Substitutions in a nanobody directed at ribosomal protein uS17

The target is the bacterial small ribosomal subunit protein uS17.

Target sequence: MPKKRLVGVVVSDKMDKTVTVKVERLVKHAKFGKYVKRTKKFYAHDENNACRVGDVVEIEESRPLSKLKRWVVVNILERSKLSETPEIEETIDIEGGSEQ

Starting nanobody, numbered sequentially along the chain: QVQLQESGGGLVQAGGSLRLSCTTSGFTFPIETMSWFRQAPGEEREFVGAILVSYGRTYYADSVKGRFTISRDNAKNTFYLQMNSLKTEDTAVYYCAANVEFFVISSDEDDYAYWGQGTQVTVSS

Folding the sequences together gives this model.
Amino acid sequence: MPKKRLVGVVVSDKMDKTVTVKVERLVKHAKFGKYVKRTKKFYAHDENNACRVGDVVEIEESRPLSKLKRWVVVNILERSKLSETPEIEETIDIEGGSEQ
Amino acid sequence: QVQLQESGGGLVQAGGSLRLSCTTSGFTFPIETMSWFRQAPGEEREFVGAILVSYGRTYYADSVKGRFTISRDNAKNTFYLQMNSLKTEDTAVYYCAANVEFFVISSDEDDYAYWGQGTQVTVSS
């Protein structure tokens, strides 16, 4: 049976074997009825240090690996366009537009 | 008003096929994840499978892998469960369920806030 999985975007890959994944949701504001974003960050284990900032990843709930790390990266669904420029291989700046 | 409504259930012979539909209405945000559950008489409700729409990813319980396929109609708020090579063990009430606002795949029914009424599938030998 599949465990609980979330899909989000890597926002930090500075730690060894650990990434921070931002999971967004869209909710209706109770008082104004307007549509707003809510986010939550999760620490996920990245055994091979394969994730990069901007990657869209699938994380799966696991036993606590530490106080904050209860998730494991199980798939990279999309690579950041900044990190995957096939012709040039020198991805620089935000012109790639992966944050759209 | 938010609603999920299953249809397409019925009686089918073992080895046969059946397609269930889940029509959604009243949601104020895009549904990105839809899951199917089933409950046989005297059993707990069990996860069947799920679809994560944006990435075209599908997930299945081991008991149905290779036989069941989940998809969505781009023109409508309708999700499908195609059931092939049906066995008598597949006899159950089938429910569709939606996650609230998250891209969440879970086999735990408590993670779903919206449920349909269910549709009966009966597989005879």

All structures and binding changes described here are computational predictions, not experimental observations.

(1) Applied to the starting design, which serves as the reference, Glu101Ala + Phe102Arg is predicted to be binding-neutral. In the reference, both of these CDR3 residues rest against target Arg25, and Phe102 also touches target Val23. The variant cannot be placed reliably, so its contacts are unknown. The tolerance suggests that neither the acid nor the aromatic ring is indispensable, although opposing effects could cancel.

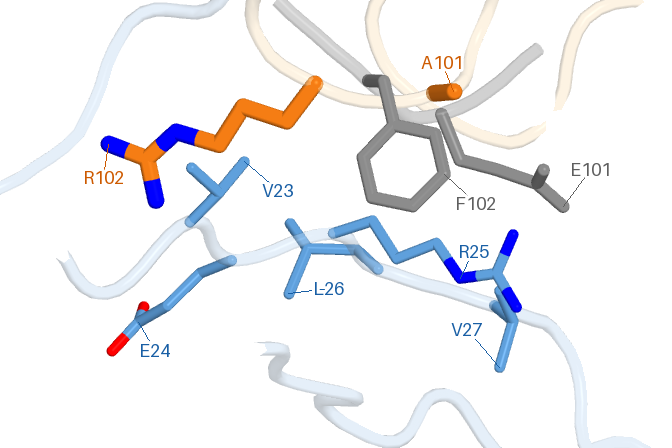
Glu101Ala + Phe102Arg is overlaid on the reference pose near target Val23 and Arg25, with old side chains gray, new ones orange and target residues blue. Here and below, any dashes link polar atoms that lie close in one sampled model; some don't hold up in repeat predictions, and the text doesn't count them.

(2) The affinity prediction for Ile105Glu is a decline from the reference. Ile105, in CDR3, forms a backbone-to-backbone hydrogen bond with Arg5 in a target strand. The position of the glutamate is uncertain, but it could in principle make the same bond, so the loss may reflect the side chain: β-branched isoleucine suits an extended backbone and is easier to shield from water.

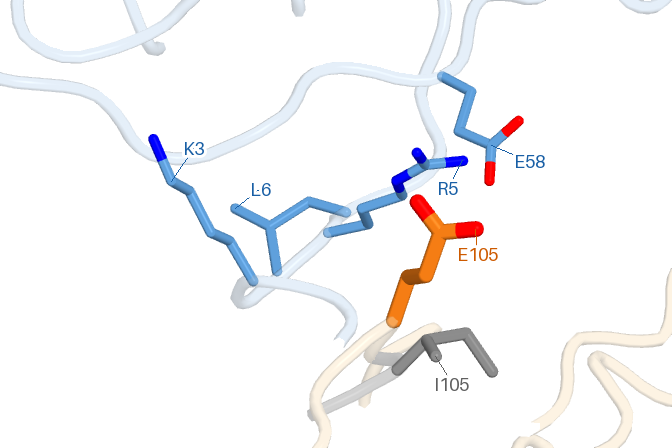
Ile105Glu is overlaid on the reference pose beside target Lys3, Arg5, Leu6 and Glu58.

(3) The computed binding outcome for Arg57Trp, compared with the reference, is a loss. Arg57, in CDR2, forms a salt bridge with target Glu58 and lies against target Leu77. No dependable arrangement emerges for the tryptophan. Its ring might cover a leucine but cannot supply a positive charge, which makes the missing salt bridge a plausible cause.

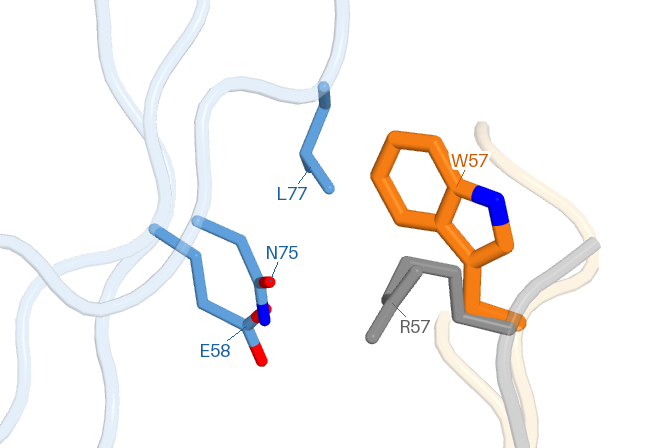
Arg57Trp is shown on the reference pose with target Glu58, Asn75 and Leu77.

(4) Glu101Gly + Ile105Pro is evaluated for its effect on binding, and the prediction is unfavorable. The original residues contact target Arg25 and Arg5, respectively, while the contacts of their replacements are unresolved. Proline lacks an amide hydrogen and fits poorly into paired strands, and glycine adds flexibility. Either could unsettle CDR3, and this variant does not separate them.

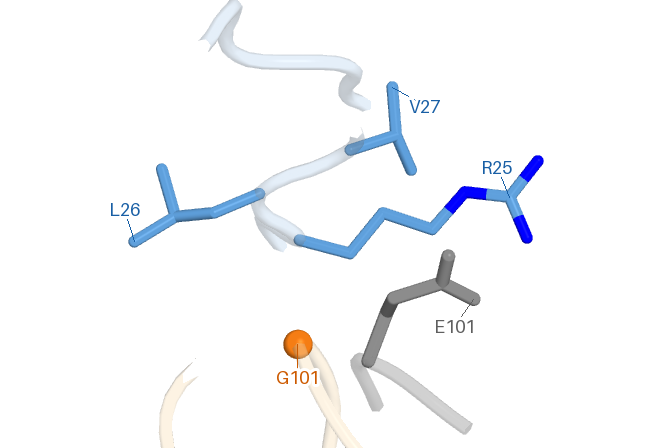
Glu101Gly is overlaid on the reference pose near target Arg25, Leu26 and Val27.

(5) Applied to the reference, Phe102Tyr is modelled as binding-neutral. The tyrosine stays against target Arg25 and adds a hydrogen bond to it, but no longer touches target Val23. The neighboring binder residue Phe103 also loses its packing against target Val7. The polar gain may simply be offset by these nonpolar losses.

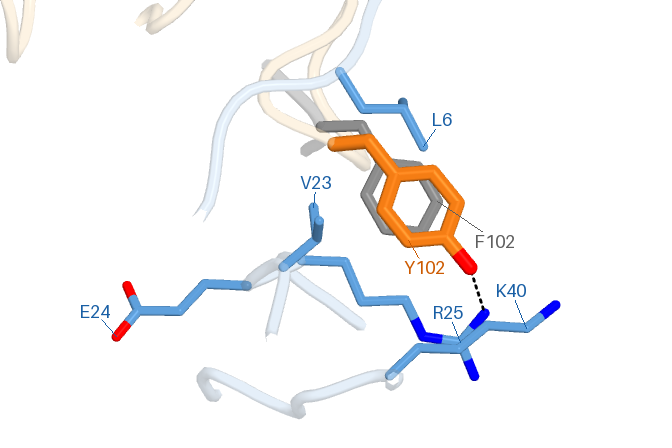
Phe102Tyr is shown with target Leu6, Val23 and Arg25.

(6) For Tyr59Arg, predicted affinity falls below that of the reference. Tyr59, in CDR2, lies against target Arg5 and Glu58 and hydrogen-bonds to the latter. An arginine might pair with the glutamate, but the model gives it no trustworthy placement. A reasonable inference is that it sacrifices a useful ring while bringing positive charge close to target Arg5.

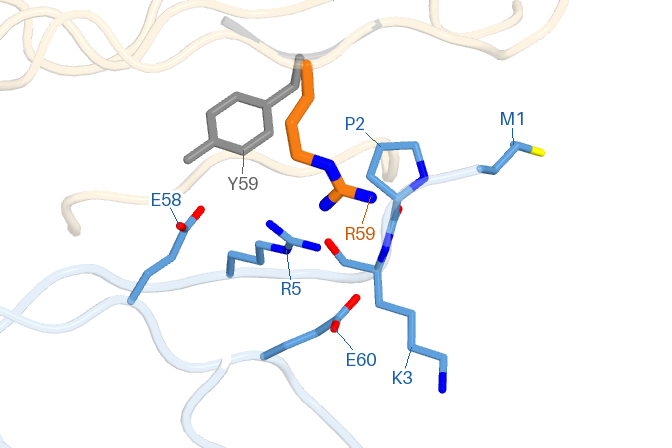
Tyr59Arg is overlaid on the reference pose near target Arg5, Glu58 and Glu60.

(7) The expected binding outcome for Glu101Gln + Asp111Met, set against the reference, is a loss. Two acids leave CDR3: Glu101, which rests on target Arg25, and Asp111, which forms a salt bridge with target Lys4. The new contacts cannot be assigned. Methionine cannot sustain an ion pair, but this variant alone does not show which substitution is responsible.

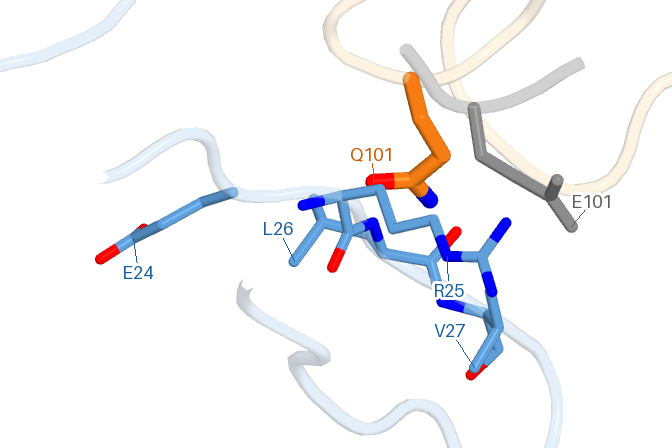
Glu101Gln is shown on the reference pose with target Glu24, Arg25 and Leu26.

(8) Glu101Gln is evaluated alone, and its predicted effect on binding is neutral. Whether glutamine keeps the contact with target Arg25 is uncertain, yet the charge at position 101 appears dispensable. This points to Asp111Met as the source of the preceding loss, probably through removal of the salt bridge to target Lys4.

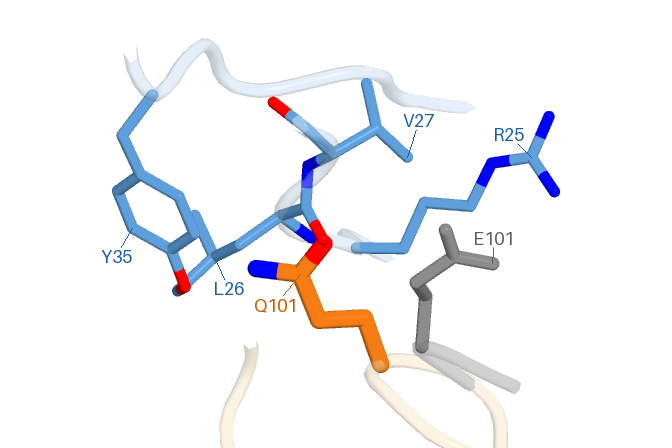
Glu101Gln is overlaid on the reference pose near target Arg25, Leu26 and Tyr35.

(9) Introduced into the reference, Glu101Leu + Phe102Ile is predicted to be binding-neutral. Two aliphatic side chains replace the acid and ring that lie against target Arg25, and neither can be located with confidence. As in variant 1, this part of CDR3 accepts very different chemistry, although the individual effects remain unknown.

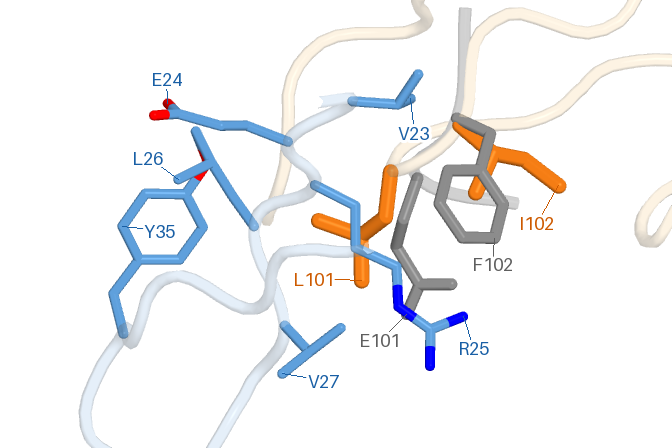
Glu101Leu + Phe102Ile is shown on the reference pose with target Val23, Arg25, Leu26 and Tyr35.

(10) The affinity prediction for Tyr59Asn is a decline from the reference. Asparagine can form hydrogen bonds, but it is probably too short to reproduce the way tyrosine spans target Arg5 and Glu58; its own contacts are undetermined. Together with Tyr59Arg, this suggests that polar groups alone cannot stand in for the ring.

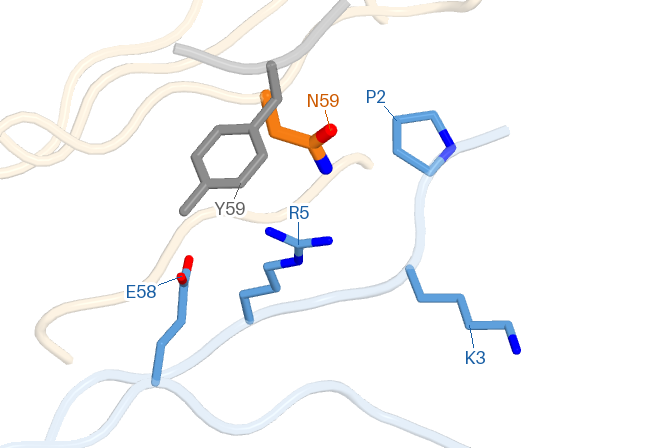
Tyr59Asn is shown with target Pro2, Lys3, Arg5 and Glu58.

(11) The modelled binding outcome for Glu101Asp + Ser106Arg, relative to the reference, is a loss. Glu101 originally contacts target Arg25, and Ser106, also in CDR3, sits against target Lys4. The variant has no reliable bound geometry. A bulky cation could be poorly accommodated beside the basic target segment from Lys3 to Arg5, though the shortened acid might also contribute.

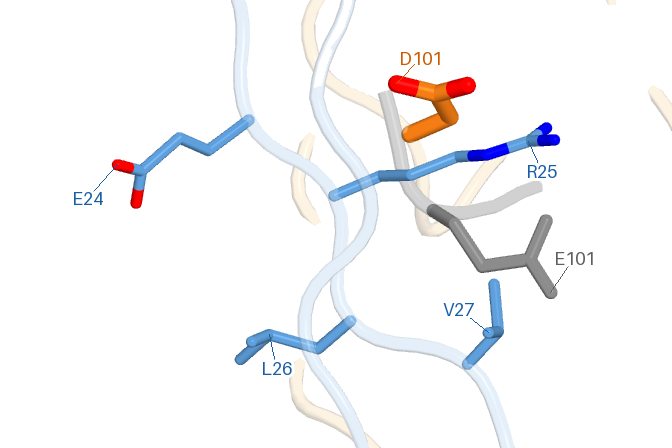
Glu101Asp is overlaid on the reference pose near target Glu24, Arg25 and Leu26.

(12) Glu101Asp is assessed by itself, and the binding prediction is neutral. Aspartate keeps the packing against target Arg25 and adds a salt bridge to it. The lack of benefit may arise because an exposed ion pair often does little more than repay the cost of displacing water. The result also implicates Ser106Arg in the preceding loss.

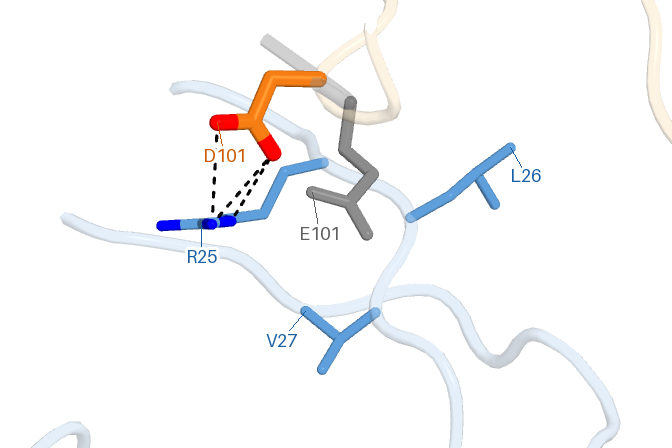
Glu101Asp is shown with target Arg25, Leu26 and Val27.

(13) Applied to the reference, Ser106Asn + Ser107Arg is predicted to disfavor binding. Ser106 touches target Lys4, while Ser107 fits against target Met1 and Pro2 and hydrogen-bonds to the Pro2 backbone. Neither replacement is securely positioned. Larger side chains may crowd the target's N-terminus, and arginine may be repelled by its positive charge, but the two substitutions cannot be judged separately.

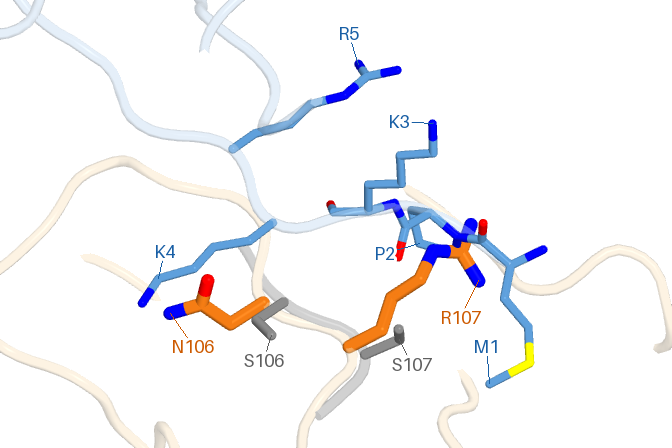
Ser106Asn + Ser107Arg is overlaid on the reference pose beside target Met1, Pro2 and Lys4.

(14) The affinity prediction for Phe29Leu + Glu101Leu is a large improvement over the reference. In CDR1, Phe29 lies against target Tyr35, whereas Leu29 only grazes target Leu26. Position 101 moves from target Arg25 to Leu26, a natural partner for another leucine. Elsewhere, binder Tyr55 gains a hydrogen bond to target Glu78 and binder Phe102 gains contact with target Leu6, while binder Tyr59 stops packing against target Glu58. Better nonpolar matching may underlie the gain. Neither substitution can take sole credit, since Phe29Leu is not tested alone and Glu101Leu brings no gain alongside Phe102Ile. Both are carried forward in the new reference.

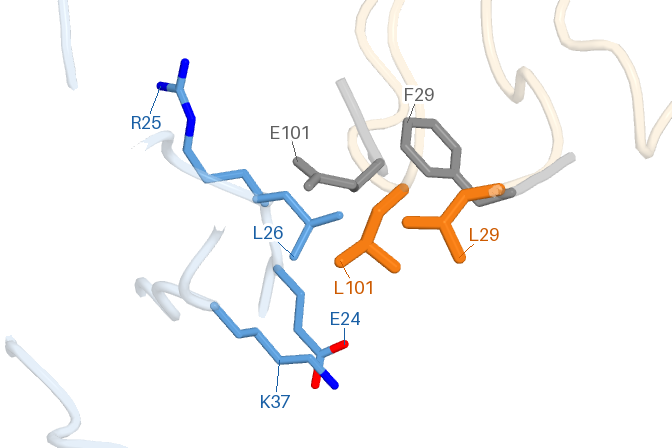
Phe29Leu + Glu101Leu is shown near target Arg25, Leu26 and Lys37, with the earlier binder overlaid on the variant's pose.

(15) The computed binding outcome for Ser54Lys + Phe102Ile, compared with this reference, is a loss. Ser54, in CDR2, has no persistent target contact, whereas lysine forms a salt bridge with target Glu78. Ile102 retains target Arg25 and reaches Leu26, but gives up the phenylalanine's contacts with Leu6 and Val23. Binder Tyr59 regains packing against target Glu58, and binder Ile105 loses packing against target Arg5. The lost contacts may outweigh the new ion pair, but Phe102Ile is tolerated in variant 9, so the lysine or the changed context could equally be responsible.

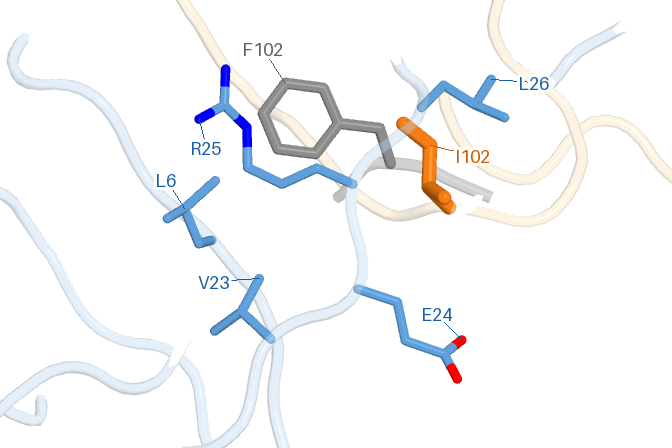
Phe102Ile is shown with target Leu6, Val23, Arg25 and Leu26.

(16) Glu32Arg is evaluated for its effect on binding, and the prediction is strongly favorable. Glu32, in CDR1, makes no stable target contact, and the arginine only brushes target Leu26. Around it, binder Leu29 settles against target Leu26 and Tyr35. Binder Tyr55 gains contact with target Val7 but loses its hydrogen bond to Glu78. Binder Phe102 leaves target Val23, and binder Phe103 loses its backbone hydrogen bond to target Val7. The arginine's own contact does not explain so large a gain, which may instead come from repositioned loops or longer-range electrostatics. This variant becomes the reference.

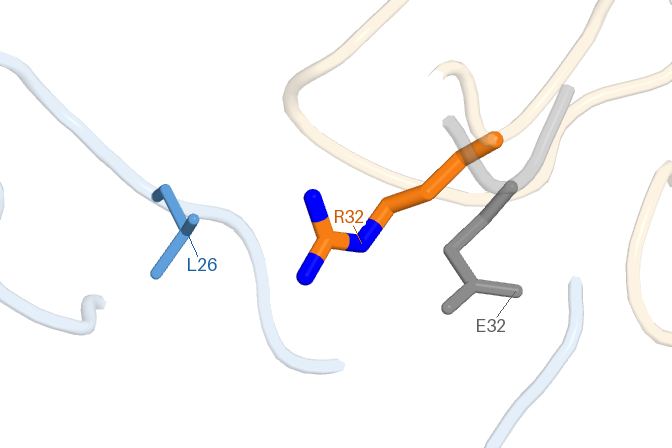
Glu32Arg is shown with target Leu26.

(17) Applied to the reference, Tyr59Trp is predicted to disfavor binding. Tryptophan rests against target Arg5, as tyrosine does. Binder Ser106 gains contact with target Lys4, while Phe47 in the binder framework loses contact with target Pro2. The larger ring may shift its neighbors, although these contacts do not settle the cause. With arginine and asparagine also disfavored, the position appears to suit the particular size and chemistry of tyrosine.

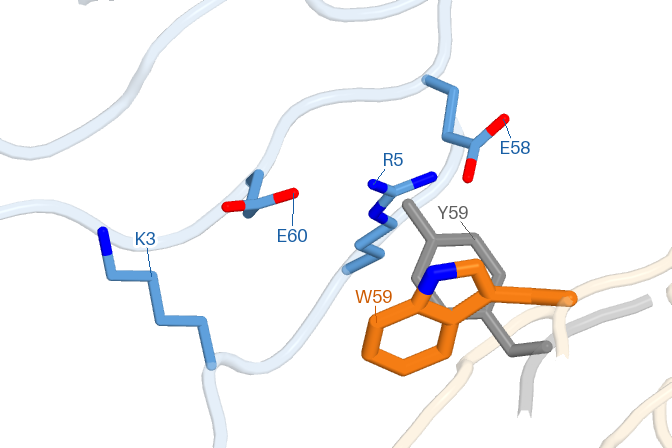
Tyr59Trp is shown with target Lys3, Arg5, Glu58 and Glu60.

The best design overall is variant 16, which carries Phe29Leu + Glu32Arg + Glu101Leu. It is predicted to bind far better than the starting nanobody, and its interface is modelled with moderate confidence.

Final sequence: QVQLQESGGGLVQAGGSLRLSCTTSGFTLPIRTMSWFRQAPGEEREFVGAILVSYGRTYYADSVKGRFTISRDNAKNTFYLQMNSLKTEDTAVYYCAANVLFFVISSDEDDYAYWGQGTQVTVSS

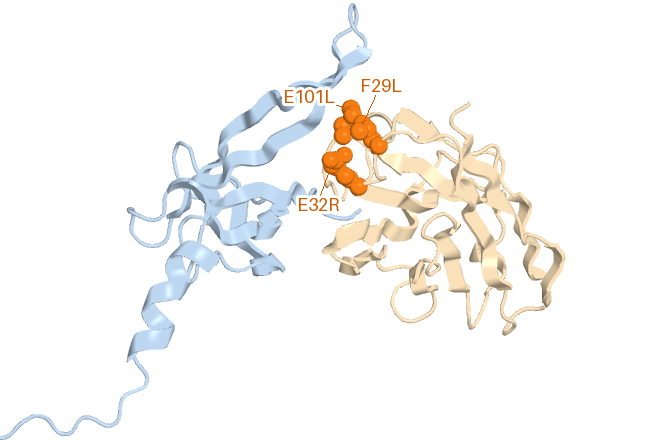
The final complex is shown with the target pale blue, the binder pale orange and the side chains from Phe29Leu + Glu32Arg + Glu101Leu as orange spheres.

The predictions favor a binder that lays a largely nonpolar CDR3 along the target's strands. Binder Leu101 and Ile105 form backbone hydrogen bonds with target Leu26 and Arg5, respectively. Between them, Phe102 covers target Leu6 and Arg25, Phe103 covers Val7, and Val104 covers Lys4 and Leu6. Leucines at binder positions 29 and 101 are favored as a pair and share target Leu26 and Tyr35. Arginine is strongly preferred to glutamate at binder position 32, despite making little direct contact.

Around this core, the predictions favor keeping two ion pairs, binder Arg57 with target Glu58 and binder Asp111 with target Lys4, together with Tyr59 against target Arg5. Binder Tyr55 lies over target Val7, Val56, Leu77 and Glu78, and binder Phe47 and Ser107 meet target Pro2, although the roles of Tyr55 and Phe47 are untested by substitution.

The predictions argue against removing either ion pair, replacing Tyr59, or putting glutamate, and possibly proline, at position 105. Larger or positively charged side chains at positions 106 and 107 also appear poorly suited to the basic N-terminus of the target. Adding a hydrogen bond or salt bridge to target Arg25 brings no predicted benefit, so a new contact is best judged together with what happens across the rest of the interface.